The target is a putative acetyltransferase from Alphaproteobacteria, and the sequence may be only one domain of it.

Target sequence: MLLPLLRQTTPSDWPGLDTLYGDAFPDEELRPLVKDLLEFDRGILSILAEQEGAICGHVIFTMCPVGDEKAAVAALLGPLAVSPSQQCTGIGTALVREGFEQGKAASASIALVLGDPAYYGRFGFTAERRIDPPFPLPEEWTGAWQSVRLSGDGNAPIGPLQVPAPWDKKTYWQP

The binder is a 113-residue nanobody, numbered sequentially along its chain rather than by an antibody scheme.

Starting binder sequence: QVQLQESGGGLVQAGGSLRLSCAASGNTSNIYGYGWYRQAPGKEREFVAAILLFSFKFYADSVKGRFTISRDNAKNTVYLQMNSLKPEDTAVYYCASNGLDYWGQGTQVTVSS

The site joins an acidic loop (target D27, E28, E29), nonpolar surface around target L30 and W167, target W141, and the C-terminal stretch from K170 to P175. At the start, binder CDR2 covered much of the nonpolar surface, binder Y32 and G33 met target T171, and binder D101 formed a salt bridge with target K170. All structures and outcomes here are computed by a structure prediction model; no experiment has tested them. Each variant was built on the running best, which changed only when a variant was predicted to do better.

### Variant 1: A50P + F54V + D101N

This triple swap underperformed the starting design in silico by a wide margin, so the start remained the running best. Binder A50 had touched target W141, F54 had filled a pocket of target L30, L33, G78, P79 and W167, and D101 had paired with K170. The model no longer placed the variant confidently. Valine is smaller than phenylalanine and asparagine lacks aspartate's charge, so either loss may have contributed; the swaps were not separated.

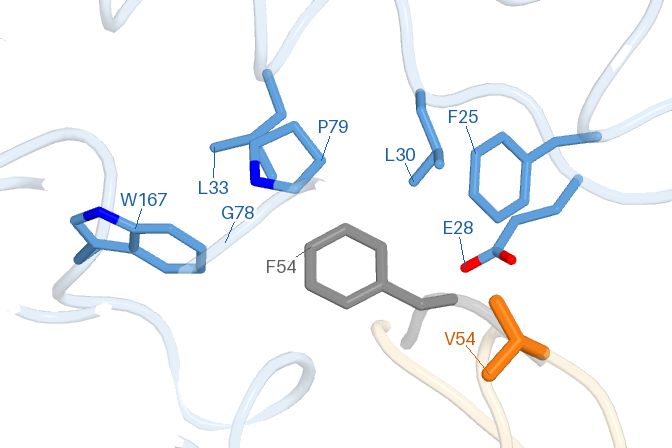
Close-up of binder F54V laid onto the earlier design's pose, with the old side chain gray, the new one orange and target residues F25, E28, L30, L33, G78, P79 and W167 blue. Here and below, any dashes link polar atoms that lie close in one sampled model; a bond that most other predictions lack is treated as absent in the text.

### Variant 2: Y32H + N98G

The pair was predicted to strengthen binding greatly and became the running best. Binder Y32 had reached target E28, E29, L30 and Y172; H32 kept Y172 and touched T171. G98 gave up a backbone pairing with target P175, and G33 lost its backbone bonds to T171. Elsewhere, binder R71 gained a salt bridge with target E28. That attraction between opposite charges may have helped, though the contacts do not fully explain so large a gain.

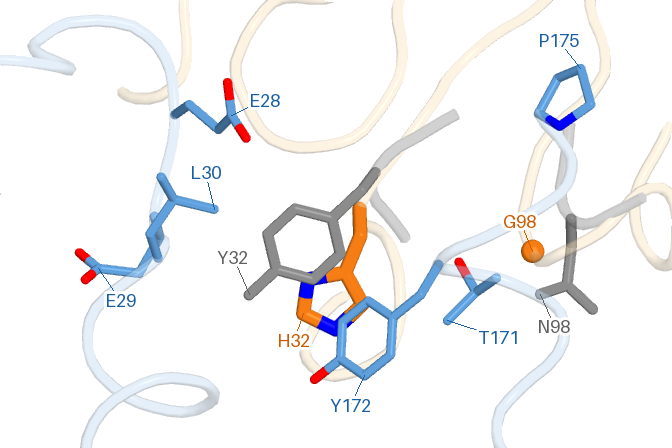
Close-up of binder Y32H and N98G with target E28, E29, L30, T171, Y172 and P175.

### Variant 3: G33R + F58L + D101E

Here the prediction was weaker binding, and the running best stood. Binder R33 formed a salt bridge with target E28 and touched Q174 and P175, but R71 lost its own salt bridge with E28. L58 still covered target W141. E101, though it kept the negative charge, no longer met target K170. The likely reading is that one salt bridge was merely exchanged while another was lost.

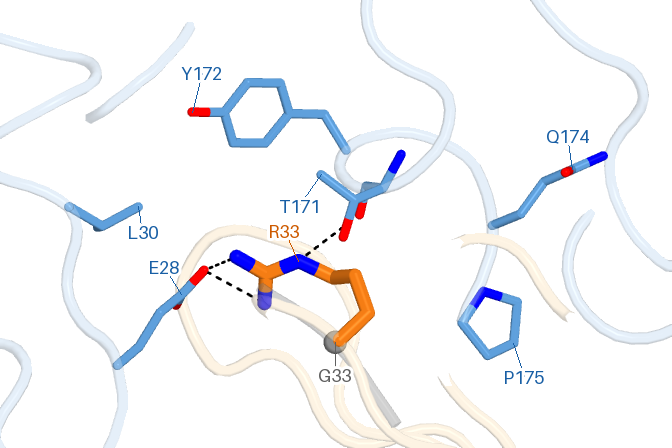
Close-up of binder G33R with target E28, L30, T171, Y172, Q174 and P175.

### Variant 4: N30D + I31L + S97R

Predicted to be strongly damaging, this combination was not carried forward. Before the swaps, binder N30 had only a slight contact with target T171, S97 a slight one with P175, and I31 none that lasted. With them, the confident placement disappeared. Such minor contacts do not explain the size of the drop, and no single swap can be blamed.

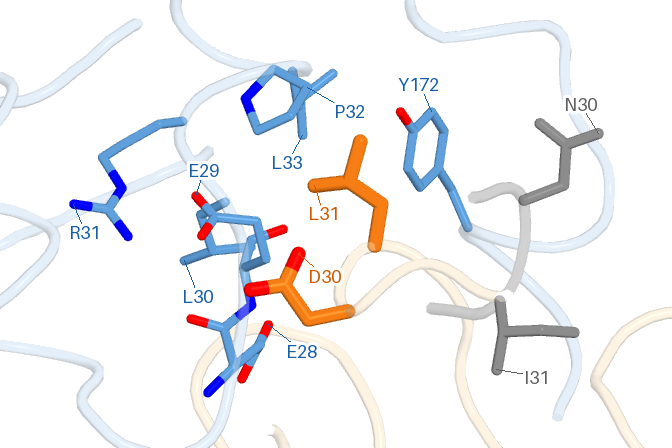
Close-up of binder I31L and N30D laid onto the earlier design's pose, with target E28, E29, L30, R31, P32, L33 and Y172.

### Variant 5: G33D + L52F + G99S

These three swaps were expected to reduce affinity sharply, leaving the running best unchanged. Binder L52 had covered target W141, Q174 and P175, while G99 had paired with P175 backbone to backbone. Neither contact could be read once the pose became uncertain. D33 would add negative charge near an already acidic loop, a possible source of repulsion, but the other swaps may matter as much.

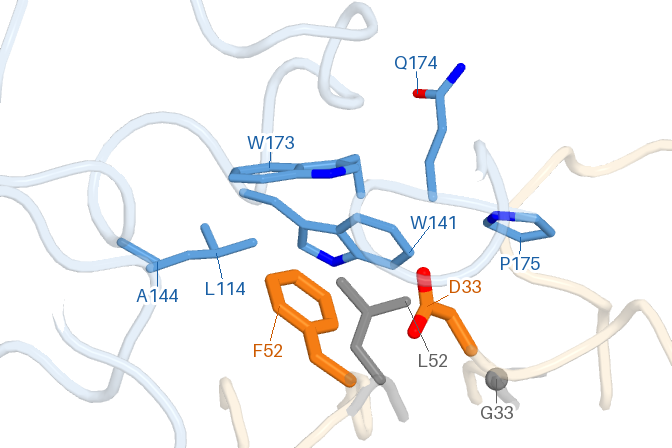
Close-up of binder L52F and G33D with target L114, W141, A144, W173, Q174 and P175.

### Variant 6: Y34M + L52M

The double swap was predicted to be tolerated, with essentially no change, and was not adopted. Binder M52 held target W141, Q174 and P175 and added W173; M34 kept the slight touch on P175 that Y34 had made. G33 regained its backbone bonds to target T171, while A50 lost W141 and R71 lost D27. Leucine and methionine are both nonpolar and similar in size, which probably explains the easy exchange at 52.

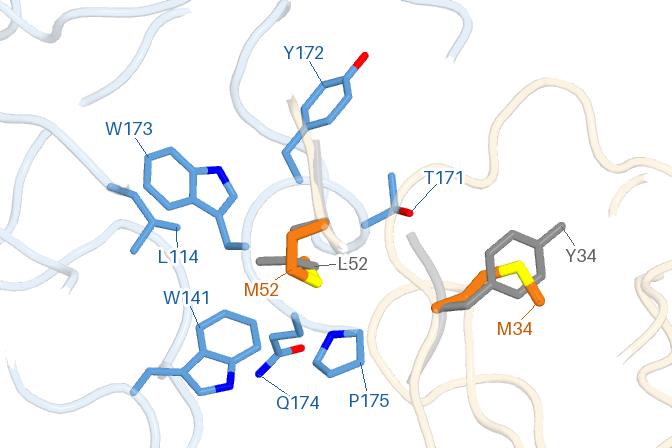
Close-up of binder L52M and Y34M with target L114, W141, T171, Y172, W173, Q174 and P175.

### Variant 7: L52F + F56W + S97R

In silico, this variant fell far behind the running best, which was kept. Binder F56 had rested against target L114 and G115, and L52 against W141, Q174 and P175. The prediction offered no dependable pose in which to find W56 or F52. Both are bulkier than what they replaced, so crowding is possible, but S97R was present too.

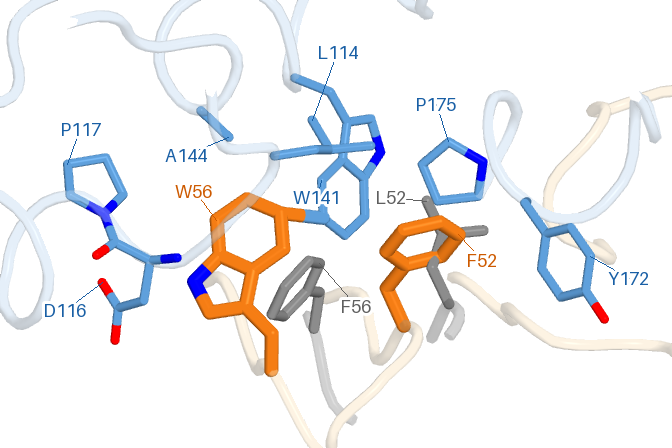
Close-up of binder L52F and F56W with target L114, D116, P117, W141, A144, Y172 and P175.

### Variant 8: G33T + A50V + L100G

Binding was predicted to weaken severely, and the running best held its place. Yet the pose survived: binder T33 bonded to the backbone of target T171 and touched Q174 and P175, while V50 kept W141 and P175. G100 retained the backbone pairing with P175 but lost leucine's side-chain contact, and H32 lost T171. The contacts do not account for the size of the fall. Added bulk at 33, also present in G33R, is one suspect.

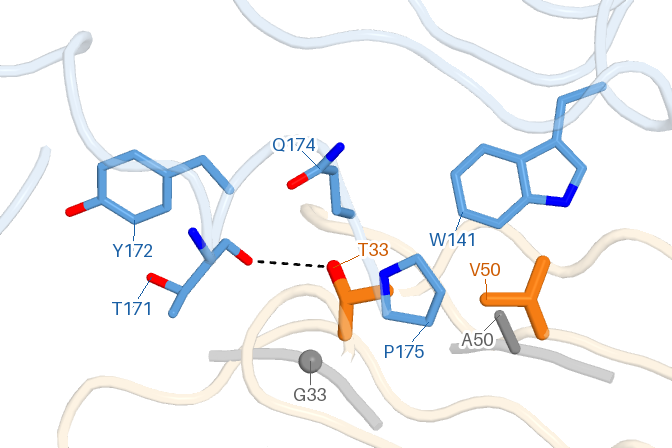
Close-up of binder G33T and A50V with target W141, T171, Y172, Q174 and P175.

### Variant 9: L52R + F58L

The outcome was predicted to be neutral, so this variant was not carried forward. Binder R52 bonded to the backbones of target L114 and Y172 but gave up L52's contacts with Q174 and P175. L58 kept target W141 and lost A144; R71 lost its packing against E28. New polar bonds may simply have offset lost nonpolar contact.

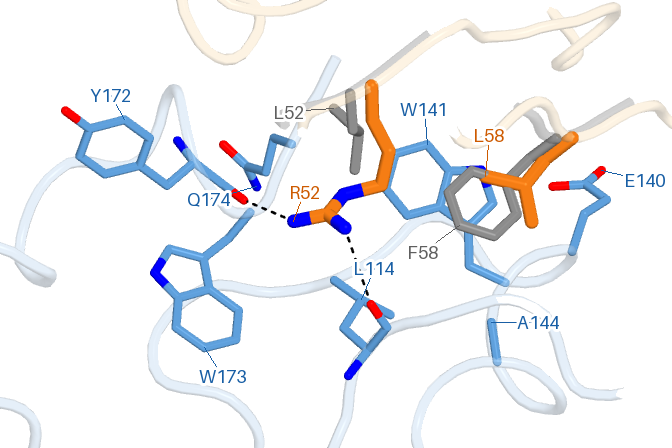
Close-up of binder L52R and F58L with target L114, E140, W141, A144, Y172, W173 and Q174.

### Variant 10: S97R + G99A

This pair was predicted to diminish binding greatly, and the running best was retained. Binder G99 had paired backbone to backbone with target P175, beside S97's slight touch on the same residue; neither could be traced in the variant's uncertain pose. S97R brings positive charge into the loop that sits near target K170, so repulsion is plausible. G99A could equally be responsible.

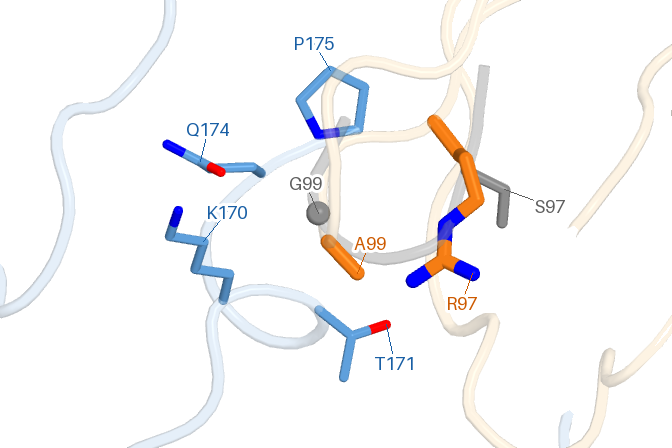
Close-up of binder G99A and S97R with target K170, T171, Q174 and P175.

### Variant 11: L52V + Y59P

Affinity was expected to fall, and the variant was set aside. Binder V52 kept target W141 but lost Q174 and P175, and F47 lost W141. Position 59 had no lasting target contact before or after. Valine's shorter side chain probably covers less of the surface, although a proline at 59 could also have disturbed the binder itself.

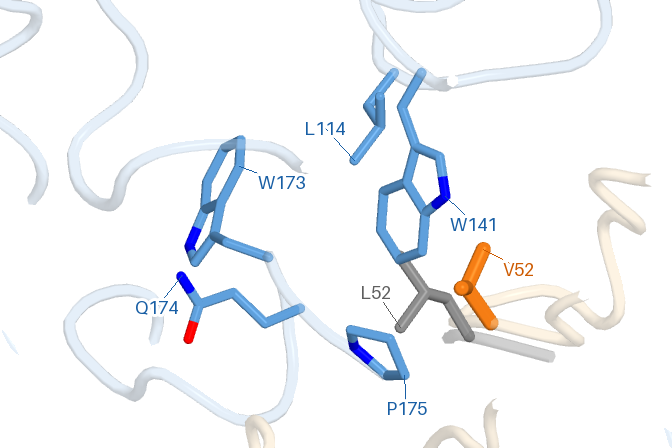
Close-up of binder L52V with target L114, W141, W173, Q174 and P175.

### Variant 12: G33A + Y34S + G35D

Together these swaps were predicted to be highly damaging, so the running best continued unchanged. Binder G33 had lightly touched target T171 and P175, and Y34 and G35 had each brushed P175. The variant had no reliable pose to compare. Those slight contacts do not explain the loss, which may lie in the binder's own fold.

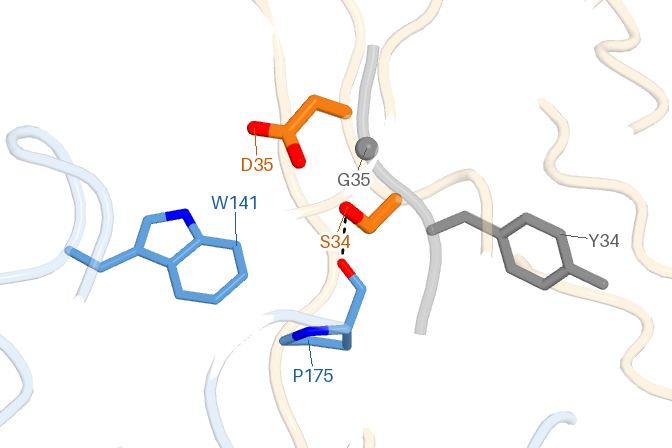
Close-up of binder Y34S and G35D with target W141 and P175.

### Variant 13: L52M + F54Y + L100E

The triple swap outperformed the running best in silico and replaced it. Binder M52 preserved all of L52's contacts. Y54 kept its backbone bond to target E28 and its contacts with L30 and P79, but left L33, G78 and W167. E100 kept the backbone pairing with P175 without leucine's side-chain contact. H32 gained a hydrogen bond to E28, and G33 again paired with T171. Those polar gains may outweigh the lost nonpolar contact, but no single swap earns the credit.

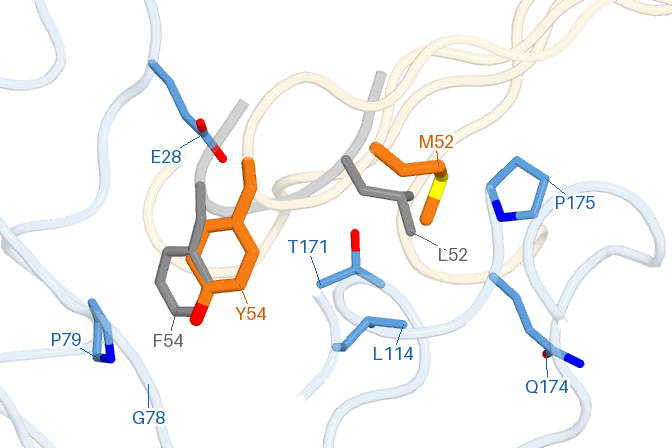
Close-up of binder F54Y and L52M with target E28, G78, P79, L114, T171, Q174 and P175.

### Variant 14: S55T + F58W + Y59N

Predicted binding dropped steeply, and the running best stayed. Binder S55 had bonded to target E28 through both its backbone and its side chain, while F58 had covered E140 and W141. The model could not place the variant with confidence. Threonine and tryptophan are both larger than the residues they replaced, so crowding may be involved, but the swaps came together.

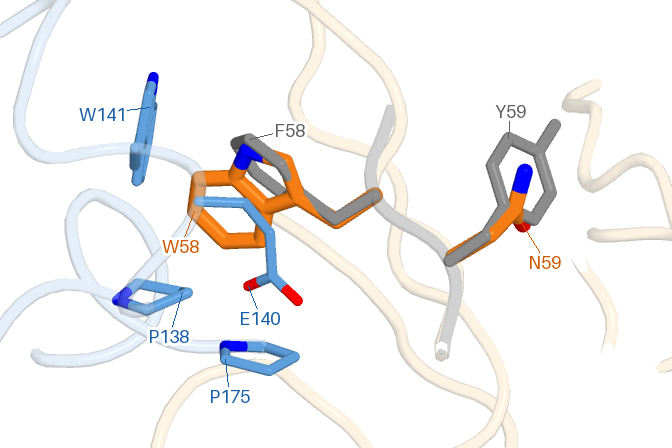
Close-up of binder F58W and Y59N laid onto the earlier design's pose, with target P138, E140, W141 and P175.

### Variant 15: L53M + F58Y + D101Y

This combination was predicted to be severely damaging and was dropped. Binder M53 kept target W167 and Y172 and added L30; Y58 still covered E140 and W141. Y101, however, only grazed target K170, where D101 had formed a salt bridge, and G33 lost its backbone bonds to T171. Losing the charge that matched K170 is the likeliest single cause visible in the contacts.

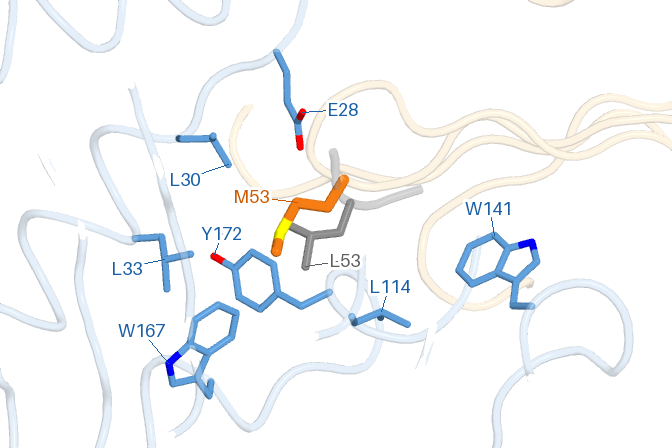
Close-up of binder L53M with target E28, L30, L33, L114, W141, W167 and Y172.

### Variant 16: K57I + F58L + Y59K

The three swaps were predicted to boost binding and were carried forward as the running best. Binder L58 kept target E140 and W141 and added P138. K59 made only a slight contact with E140, as Y59 had, and position 57 had no lasting contact either way. R71 regained a bond to the backbone of D27. Positive K59 near negative E140 may help, but the gain belongs to the set.

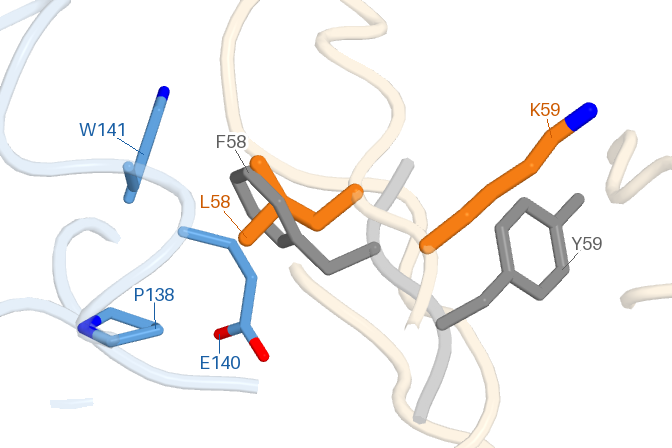
Close-up of binder F58L and Y59K with target P138, E140 and W141.

### Variant 17: L58F + G99N + D101S

Binding was predicted to suffer badly, and the running best was kept. Binder L58 had covered target P138, E140 and W141, G99 had paired with P175, and D101 had held K170; the variant's pose was too uncertain to show what remained. F58 had served in earlier running bests, so the other two swaps look likelier culprits. Serine cannot supply aspartate's charge to K170.

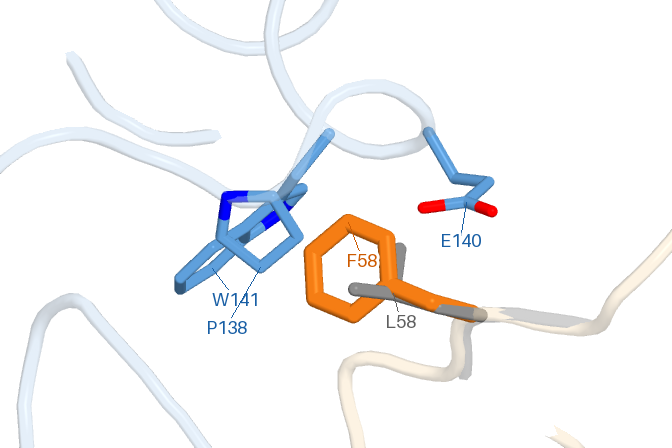
Close-up of binder L58F laid onto the earlier design's pose, with target P138, E140 and W141.

### Final design

The best design was therefore Variant 16, predicted to bind far more strongly than the start.

Final binder sequence: QVQLQESGGGLVQAGGSLRLSCAASGNTSNIHGYGWYRQAPGKEREFVAAIMLYSFILKADSVKGRFTISRDNAKNTVYLQMNSLKPEDTAVYYCASGGEDYWGQGTQVTVSS

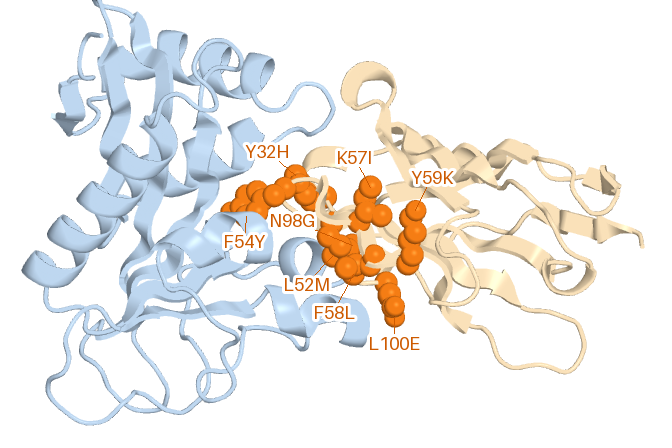
The whole final complex, with the target pale blue, the binder pale orange and the side chains that differ from the start shown as orange spheres.

### What this target wants from a binder

The predictions favor a nonpolar CDR2 with polar contacts around it. At binder 52, leucine and methionine suit target W141, Q174 and P175; arginine was tolerated, while valine and phenylalanine appeared only in losing sets. Leucine or phenylalanine at 58 can cover W141. Tyrosine at 54 is compatible with L30 and P79, and S55 is worth keeping for its bonds to E28.

Around that core, charge should match. D101 opposite target K170 is the most consistent requirement: asparagine, glutamate, tyrosine and serine all came in losing variants, though never alone. R71 suits the acidic D27 and E28, and H32 can also bond to E28. G33 and G99 are best left as glycine, keeping their backbone pairing with T171 and P175; every replacement tried came in a losing set. Position 100 accepted glutamate while its backbone still paired with P175.

The predictions advise against arginine at 97, which lost the confident pose in all three combinations tried, and against adding bulk at 33. Because most swaps came in groups, these are leads to test one at a time.